Interface substitutions in a nanobody modelled against a DUF1425 domain-containing protein

The target was a DUF1425 domain-containing protein from Duganella, and the binder was a nanobody of 118 residues. All structures and all binding outcomes described here were predicted by computer, not measured, so whether any of these designs really binds is unknown. Residues are numbered sequentially along each chain as shown, not by an antibody numbering scheme.

Target sequence: MMKKIAASLAVLCSMQGCASINVDQITPNGGLVTAARNGAAFEEIPQTQIHQRDTLVVITRLKWDPQAGSAGTHAVNWTWYEGDKVVAVRDKNMRLEASPYRMYWRMPASGFDPGHYRVVVSIDKKVIDTQDYDIIQ

Starting design: QVQLQESGGGLVQPGGSLRLSCIASGRTSGIEDMGWFRQVPGKERTFVSGIDWEDDSPYYVNSVKGRFTISRDRAKNTVYLQMNSLKPEDTAVYYCAAQDEGDPDFYWGQGTQVTVSS

A model of the two together, with the target as the first chain:
């Protein structure tokens, strides 16, 4: 019996870099929340109290087998909570090009009222990182 | 570097609609995200909505989700905020914001007033 179907599937898969690392093989690699002040370059030093005058920076670091190369495209979600209430959500399909991988989002911290917040980062609906912080005036 | 100009604010009744526009000019090639914030007197500007400049994926503060829609016109370097089902609580000065890949700060427009009178 000819294996025409297997050859066709292999061709389609190779066009997009369809080899994809399963989310269970992607692990946290030291995510954090910090602040950038007065337009200066920020240091990646964790801060748990973020002044509204500063830029909030959420840093996510991931790792998988570096010899695998790209992990492919994954659905990344950020969900911000104040207590039990969702206050904002961001979804993005991202190519995870190489391990280790680093990404960040920035937002003016004045975009949040003073209070206690939690950001939950998920990849393909699996929670991969959670960071608590306070916004203060 | 990046200059932002808002327009489209005004006075509307509750339940009404407005469309805000923000034209970006200057060195726009490095924009990562654009979005909208709003400010009431005595408070800081608070987040409303943003759009990813790479893939146009939108995101919202939960209180406006389903009522507000952010979009953009790539050819005009313009971001829109369609605001439907407006409530008195939406009354604020709305600011356009842009984030550039090389800049730790955000660029801001001058603001446009939206008033929803009950």
């Amino acid at each position: 019996m000819m294996k025409k179907i297997a050859a066709s599937l292999a061709v389609l898969c190779s066009m997009q870099g369809c080899a994809s690392i399963n989310v269970d093989q992607i692990t946290p690699n030291g995510g954090l929340v910090t602040a950038a002040r007065n337009g200066a370059a920020f240091e990646e030093i964790p801060q748990t109290q973020i002044h509204q005058r500063d830029t909030l920076v959420v840093i996510t670091r991931l790792k998988w087998d570096p010899q695998a190369g790209s992990a492919g495209t994954h659905a990344v979600n950020w969900t911000w909570y104040e207590g039990d209430k969702v206050v904002a959500v961001r979804d993005k399909n991202m190519r995870l090009e190489a391990s280790p991988y680093r990404m960040y989002w920035r937002m003016p911290a004045s975009g949040f009222d003073p209070g206690h917040y939690r950001v939950v980062v998920s990849i393909d609906k699996k929670v991969i990182d959670t960071q608590d912080y306070d916004i203060i005036q | 570097q990046v200059q932002l100009q808002e327009s489209g604010g005004g006075l509307v009744q509750p339940g009404g609609s407005l469309r805000l526009s923000c034209i970006a000019s200057g060195r726009t090639s490095g924009i990562e995200d654009m979005g909208w914030f709003r400010q009431v007197p005595g408070k800081e500007r608070t987040f409303v909505s943003g759009i990813d400049w790479e893939d146009d994926s939108p995101y919202y503060v939960n209180s406006v989700k389903g009522r507000f829609t952010i979009s953009r016109d790539r050819a005009k370097n313009t971001v829109y905020l369609q605001m439907n089902s407006l409530k008195p609580e939406d009354t604020a000065v709305y600011y356009c914001a842009a984030q550039d890949e090389g800049d730790p700060d955000f660029y801001w427009g001058q603001g446009t007033q939206v008033t929803v009178s009950s």

The starting design was modelled against target strand residues Val86 to Asn93 and Tyr104 to Pro108, together with neighbouring loops and a short helix. Its CDR1 and CDR2 carried a cluster of acids: Asp33 and Asp52 formed salt bridges with target Arg90, and Asp52, Glu54 and Asp55 did so with target Lys92. Binder Tyr59 lay against Arg90 and hydrogen-bonded to it. In CDR3, Pro104 met target Gly39 and Ala40, while Phe106 reached target Thr55, Arg106, Met107 and Pro108. Framework residues Phe37, Phe47 and Trp108 covered target Met107, Pro108 and Gly111. Below, "the template" means the best design so far, to which each new mutant was compared.

1. The first mutant combined three neighbouring CDR3 substitutions, Glu101Arg, Gly102Asp and Asp103Glu. In the template, residues 101 and 102 had no steady contact with the target, while Asp103 hydrogen-bonded through its backbone to target Arg106. The triple substitution was expected to enhance affinity plainly, and all three changes were carried into the template. Arg101 now lightly touched target Arg106, Asp102 remained without a contact, and Glu103 kept the backbone bond. These contacts do not explain the gain, which cannot be assigned to any one substitution.

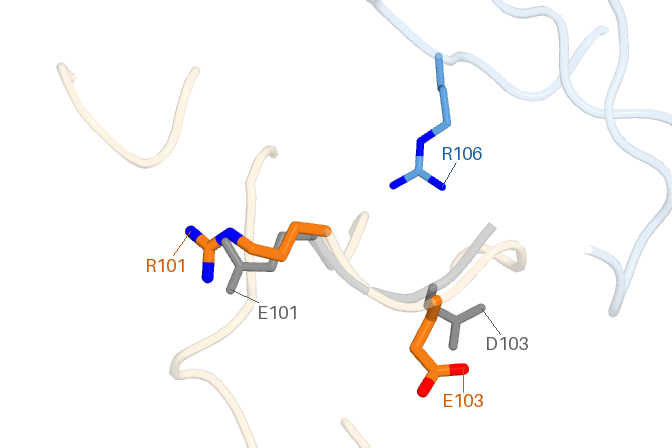
Close-up of Glu101Arg and Asp103Glu, with the old side chains in gray, the new ones in orange and target Arg106 in blue. Dashes in these pictures mark polar contacts in a single prediction; the text follows the consensus of the predictions, so the two can differ.

2. The next mutant carried a single CDR2 substitution, Asp52His. Asp52 formed salt bridges with target Arg90 and Lys92 and also lay against Lys92. The change was expected to reduce affinity greatly, and the template was retained. His52 could not be placed reliably in the model. The likely reason is charge: histidine lacks the negative charge that aspartate offered to two basic target residues.

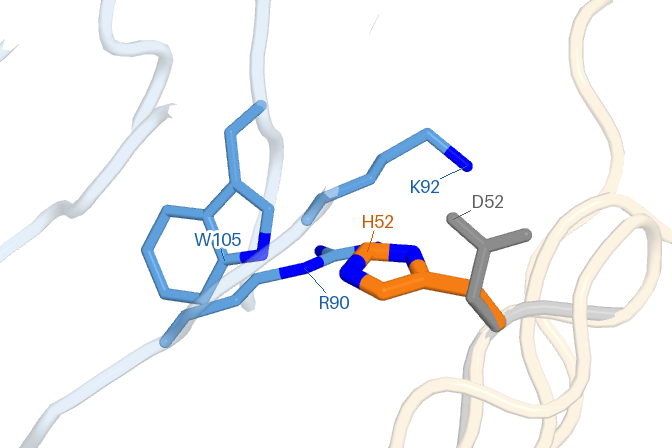
Close-up of Asp52His, laid onto the earlier design's pose, with target Arg90, Lys92 and Trp105.

3. Asp55Gln, Tyr59Leu and Arg101Lys were then combined. Asp55 formed a salt bridge with target Lys92, Tyr59 lay against target Arg90, and Arg101 made only slight contact with target Arg106. A large reduction in affinity was expected for this mutant, so the template stood. None of the three new side chains had a dependable position. Glutamine is neutral and cannot replace the charge pairing with Lys92, which may have contributed, but the three effects were not separated.

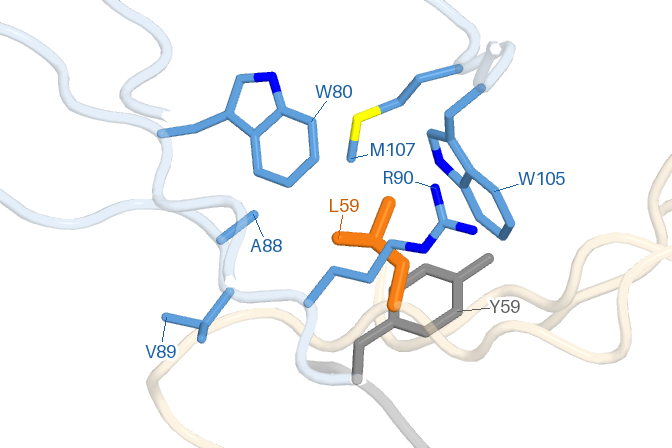
Close-up of Tyr59Leu, with target Arg90, Trp105 and neighbouring residues.

4. This mutant joined Tyr59Leu to two CDR3 substitutions, Asp100Tyr and Glu103Arg. Tyr59 again contacted target Arg90, while Asp100 and Glu103 each hydrogen-bonded through the backbone to target Arg106. Relative to the template, which was kept, affinity was expected to be greatly reduced. The model did not settle on a position for any of the replacements. Leucine has no aromatic ring to set against Arg90, a possible factor, though the CDR3 changes could equally have been responsible.

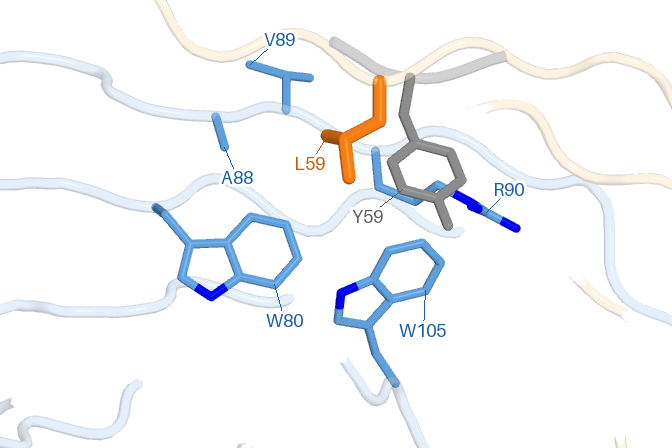
Close-up of Tyr59Leu, with target Arg90, Trp105 and neighbouring residues.

5. Asp33Thr, Tyr59Trp and Asp105Thr were introduced together. Asp33 formed a salt bridge with target Arg90, Tyr59 lay against the same arginine, and Asp105 contacted target Asn38 and hydrogen-bonded through its side chain to the backbone of Gly39. The combination was expected to reduce affinity greatly and was not adopted. Trp59 kept the Arg90 contact and added target Trp105, but Thr33 had no steady contact and Thr105 only grazed Gly39. Contacts of Glu44 with target Ser110 and of Asp52 with Lys92 also disappeared. Loss of the negative charge at position 33 probably contributed, without being isolated as the cause.

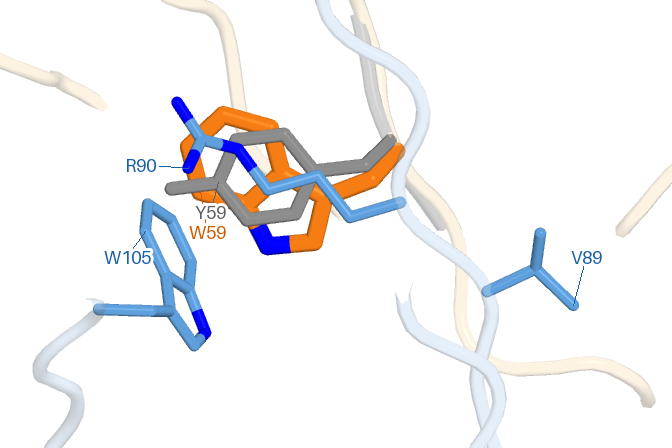
Close-up of Tyr59Trp, with target Val89, Arg90 and Trp105.

6. Glu103Trp was tested alone. Glu103 met the target through a backbone hydrogen bond to Arg106. Affinity was expected to be greatly reduced by this one substitution, and the template was unchanged. Trp103 nevertheless kept the same backbone bond, so the listed contacts do not account for the result. Replacing a small acid with a large, uncharged aromatic may have disfavoured the loop, but this is only an inference.

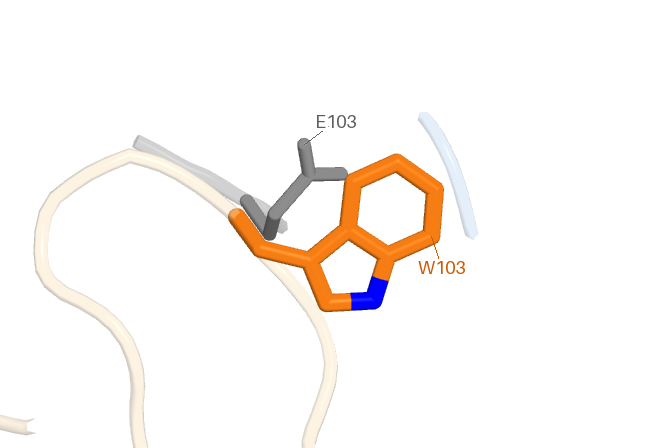
Close-up of Glu103Trp, with no target residue close enough to be drawn.

7. In CDR2, Asp55Trp was the sole substitution. Asp55 formed a salt bridge with target Lys92. The mutant was expected to reduce affinity greatly, leaving the template in place. Trp55 had no well-defined placement. Tryptophan carries no charge to pair with the lysine, which is a likely reason for the loss.

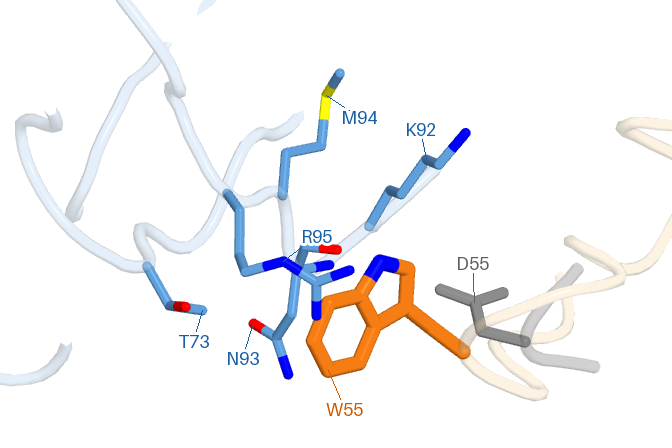
Close-up of Asp55Trp, with target Lys92, Asn93 and neighbouring residues.

8. Phe106Tyr changed one CDR3 aromatic into another. Phe106 contacted target Thr55, Arg106, Met107 and Pro108. Despite the similarity of the two side chains, this substitution was expected to reduce affinity greatly, and Phe106 was kept. The model did not place Tyr106 with confidence. The added hydroxyl makes the ring more polar, which may suit a contact with Met107 and Pro108 poorly.

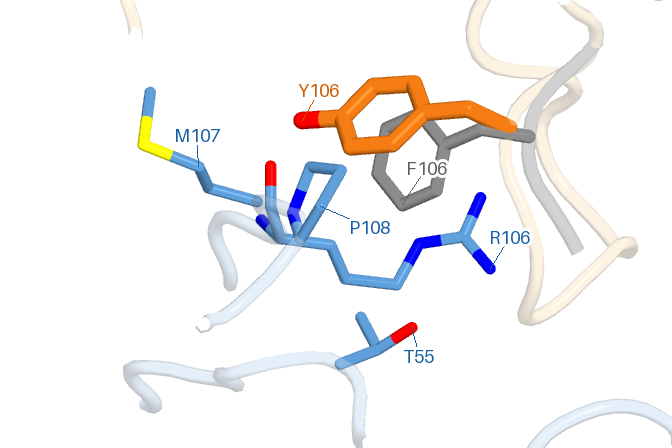
Close-up of Phe106Tyr, laid onto the earlier design's pose, with target Thr55, Arg106, Met107 and Pro108.

9. Tyr59Glu, Asp100Tyr and Pro104Ser formed the next combination. Tyr59 lay against target Arg90, Asp100 hydrogen-bonded through its backbone to target Arg106, and Pro104 contacted target Gly39 and Ala40. Once more the expected effect was a large reduction in affinity, and none of the three was carried forward. All three replacements lacked a reliable position. Glutamate could in principle pair with Arg90, so opposite charge at position 59 was evidently not enough to rescue this combination.

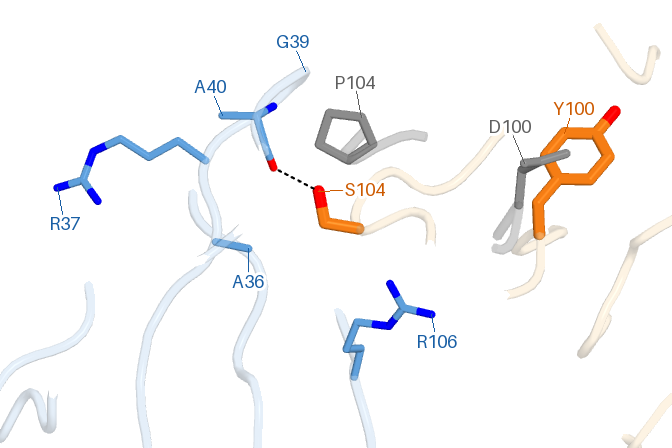
Close-up of Asp100Tyr and Pro104Ser, with target Gly39, Ala40, Arg106 and neighbouring residues.

10. Asp33Leu, Tyr59Met and Phe106Trp spanned all three CDRs. Asp33 formed a salt bridge with target Arg90, Tyr59 lay against that residue, and Phe106 reached target Thr55, Arg106, Met107 and Pro108. This mutant was expected to reduce affinity greatly compared with the template, which remained. No new side chain was confidently positioned. Leucine cannot form the salt bridge made by Asp33, a plausible part of the loss, but the three contributions cannot be divided.

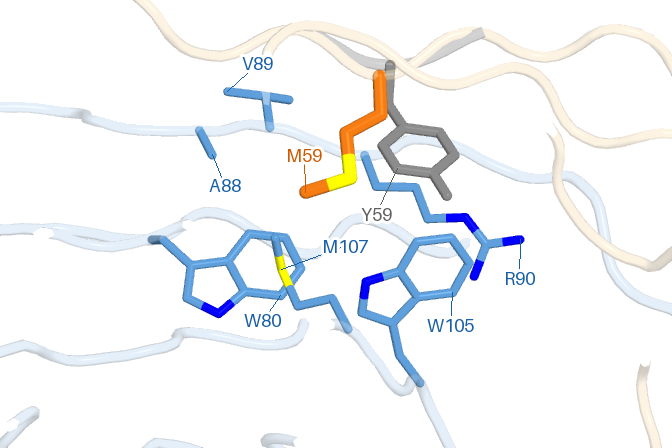
Close-up of Tyr59Met, with target Arg90, Trp105 and neighbouring residues.

11. Ser57Thr was a small, single change in CDR2. Ser57 made only light contact with target Asp91 and Lys92. Even so, affinity was expected to be greatly reduced, and serine was retained. Thr57 had no trustworthy placement. Threonine is slightly larger than serine, so tight space is possible, but the slight original contacts do not explain so large an effect.

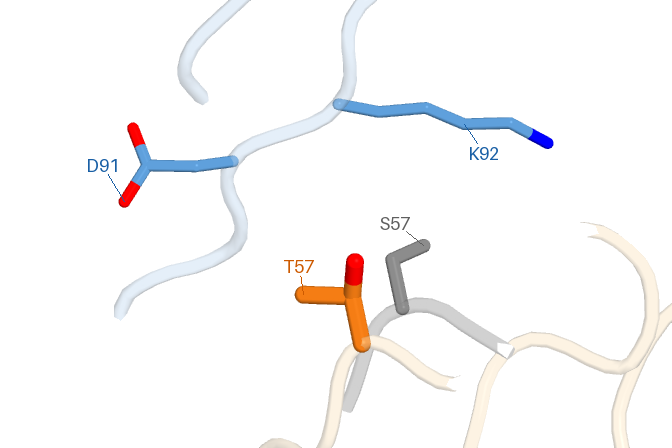
Close-up of Ser57Thr, with target Asp91 and Lys92.

12. Arg101Tyr altered one of the residues introduced by the first mutant. Arg101 touched target Arg106 only lightly. The single substitution was expected to reduce affinity greatly, so Arg101 stayed. Tyr101 made a similarly light contact, but elsewhere Asp52 lost its contact against target Lys92, and Glu54 lost its salt bridge with that lysine. The weakened charge pairing may account for the outcome, although the contacts do not show how a change at position 101 caused it.

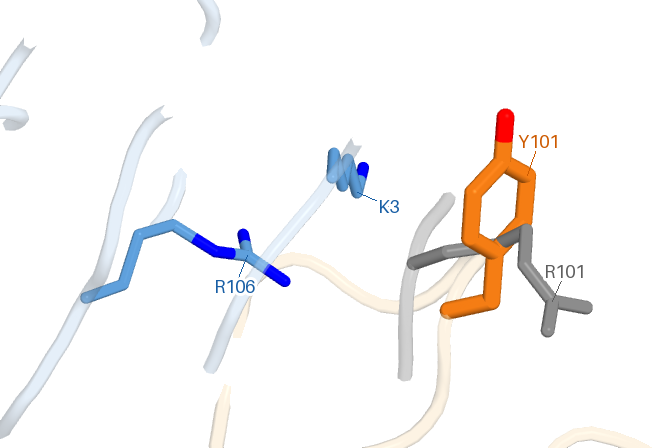
Close-up of Arg101Tyr, with target Lys3 and Arg106.

13. Phe106Pro replaced the CDR3 aromatic with a much smaller residue. Phe106 contacted target Thr55, Arg106, Met107 and Pro108. It was expected to reduce affinity, plainly but not drastically, and the template was kept. Pro106 retained contact only with target Pro108. The smaller, non-aromatic side chain probably could not cover the same surface.

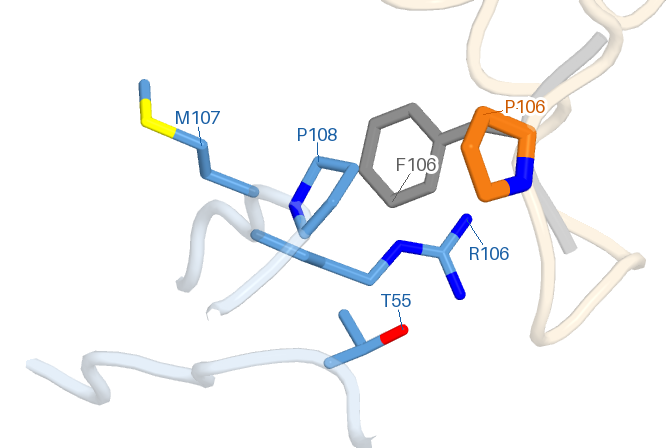
Close-up of Phe106Pro, with target Thr55, Arg106, Met107 and Pro108.

14. Phe106Arg placed a charged side chain at the same position. The phenylalanine it replaced had the same four target contacts, with Thr55, Arg106, Met107 and Pro108. A large reduction in affinity was expected, and Phe106 remained. Arg106 of the binder had no dependable position. Its positive charge would be poorly matched to nonpolar Met107 and Pro108 and to the like-charged target Arg106.

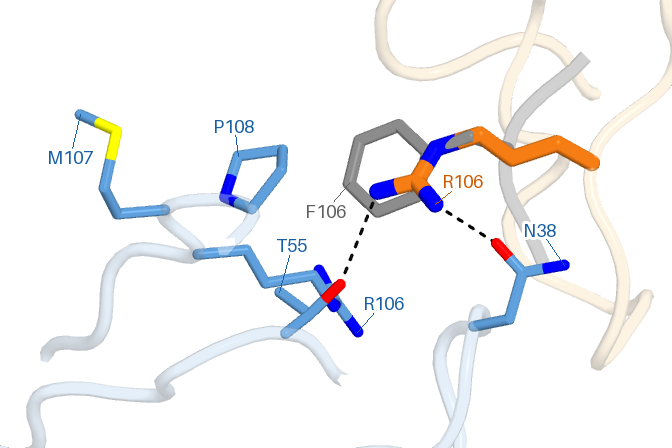
Close-up of Phe106Arg, with target Thr55, Arg106, Met107, Pro108 and neighbouring Asn38.

15. Gln99Leu, Arg101Glu and Pro104Val were combined in CDR3. Gln99 lay against target Arg106 and hydrogen-bonded through its side chain to that residue's backbone, Arg101 touched Arg106 lightly, and Pro104 met target Gly39 and Ala40. The mutant was expected to reduce affinity greatly, and all three template residues were kept. None of the replacements was placed reliably. The contacts do not reveal which substitution mattered most.

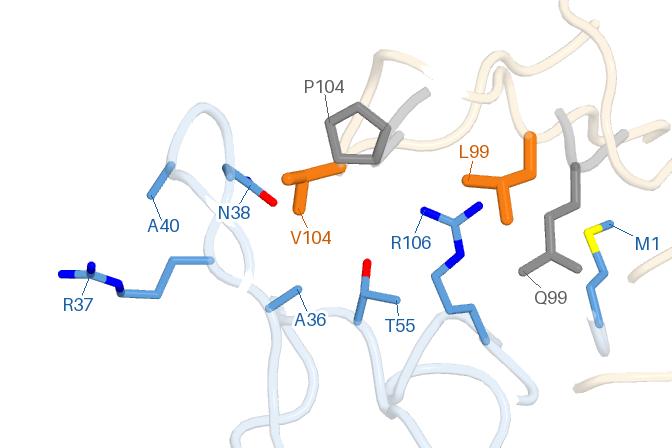
Close-up of Gln99Leu and Pro104Val, with target Ala40, Arg106 and neighbouring residues.

16. Asp52Glu, Tyr59Asp and Pro104Tyr came together in one mutant. Asp52 formed salt bridges with target Arg90 and Lys92, Tyr59 lay against Arg90, and Pro104 contacted target Gly39 and Ala40. Affinity was expected to fall greatly relative to the template, which was retained. Again, the new side chains had no clear placement. Glutamate preserves the charge of Asp52 but is longer, and tyrosine is far bulkier than proline; either difference may have contributed, but neither was isolated.

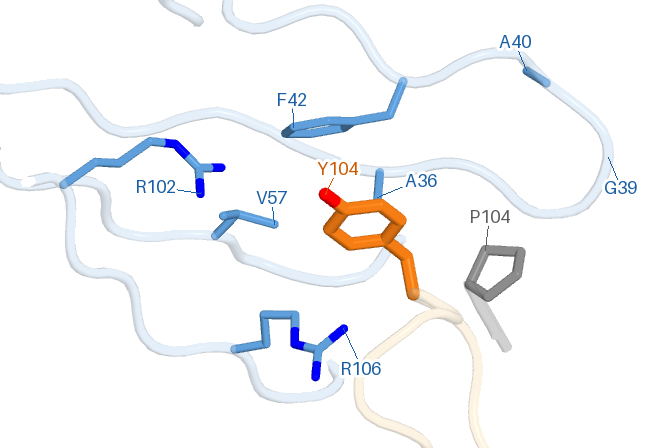
Close-up of Pro104Tyr, with target Gly39, Ala40, Arg106 and neighbouring residues.

17. Gln99Ser was made alone. Gln99 lay against target Arg106 and hydrogen-bonded through its side chain to that residue's backbone. The substitution was expected to enhance affinity plainly, and Ser99 entered the template. Ser99 itself only brushed Arg106, but Pro104 gained a backbone hydrogen bond to the same target residue. The smaller serine may have let the loop settle more favourably, with the new bond offsetting the one lost.

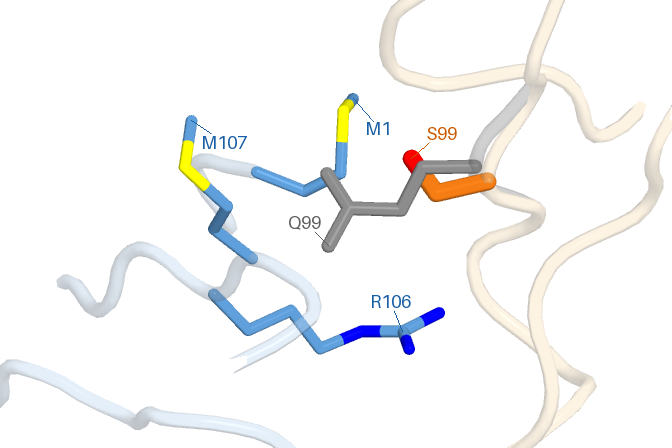
Close-up of Gln99Ser, with target Met1, Arg106 and Met107.

The overall best design was therefore the seventeenth mutant, which combined Gln99Ser with Glu101Arg, Gly102Asp and Asp103Glu. It was expected to enhance affinity greatly over the starting design, and its interface was modelled with confidence.

Final design: QVQLQESGGGLVQPGGSLRLSCIASGRTSGIEDMGWFRQVPGKERTFVSGIDWEDDSPYYVNSVKGRFTISRDRAKNTVYLQMNSLKPEDTAVYYCAASDRDEPDFYWGQGTQVTVSS

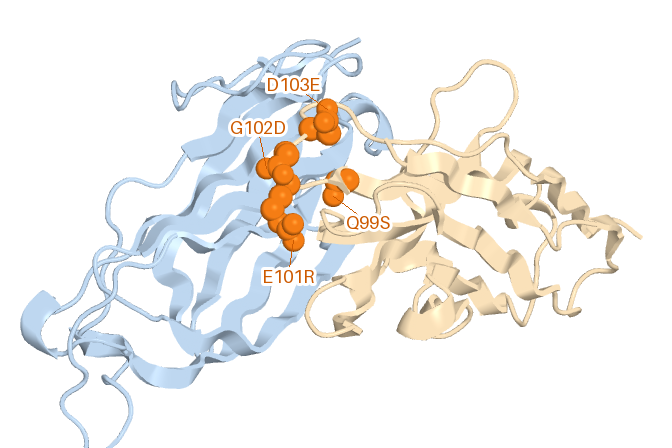
The whole final complex, with the target in pale blue, the binder in pale orange and the side chains that differ from the start shown as orange spheres.

For this target, the predictions favored a binder with acids in CDR1 and CDR2 facing target Arg90 and Lys92. Asp52 and Asp55 had the clearest support, since single changes to histidine and tryptophan, respectively, were each predicted to be very costly. Asp33 and Glu54 made similar salt bridges, but Asp33 was changed only in combinations and Glu54 not at all. Tyr59 was best left as tyrosine against Arg90, with the caution that every alternative there was tested alongside other changes. Ser57 was best left alone, for reasons the contacts do not show.

In CDR3, the predictions favored phenylalanine at position 106, where tyrosine, proline and arginine each did worse alone. Small serine was preferred to glutamine at 99, and arginine to tyrosine at 101. Glutamate at 103 was preferred to tryptophan, although its recorded contact came from the backbone. Proline at 104 and aspartate at 100 and 105 were retained, but their replacements were never tested singly. The framework surface formed by Phe37, Phe47 and Trp108 against target Met107, Pro108 and Gly111 was never varied, so keeping it is a cautious choice, not a tested rule. Above all, the predictions advised against removing the CDR2 acids that pair with the basic strand, or placing polar or charged groups where Phe106 sits.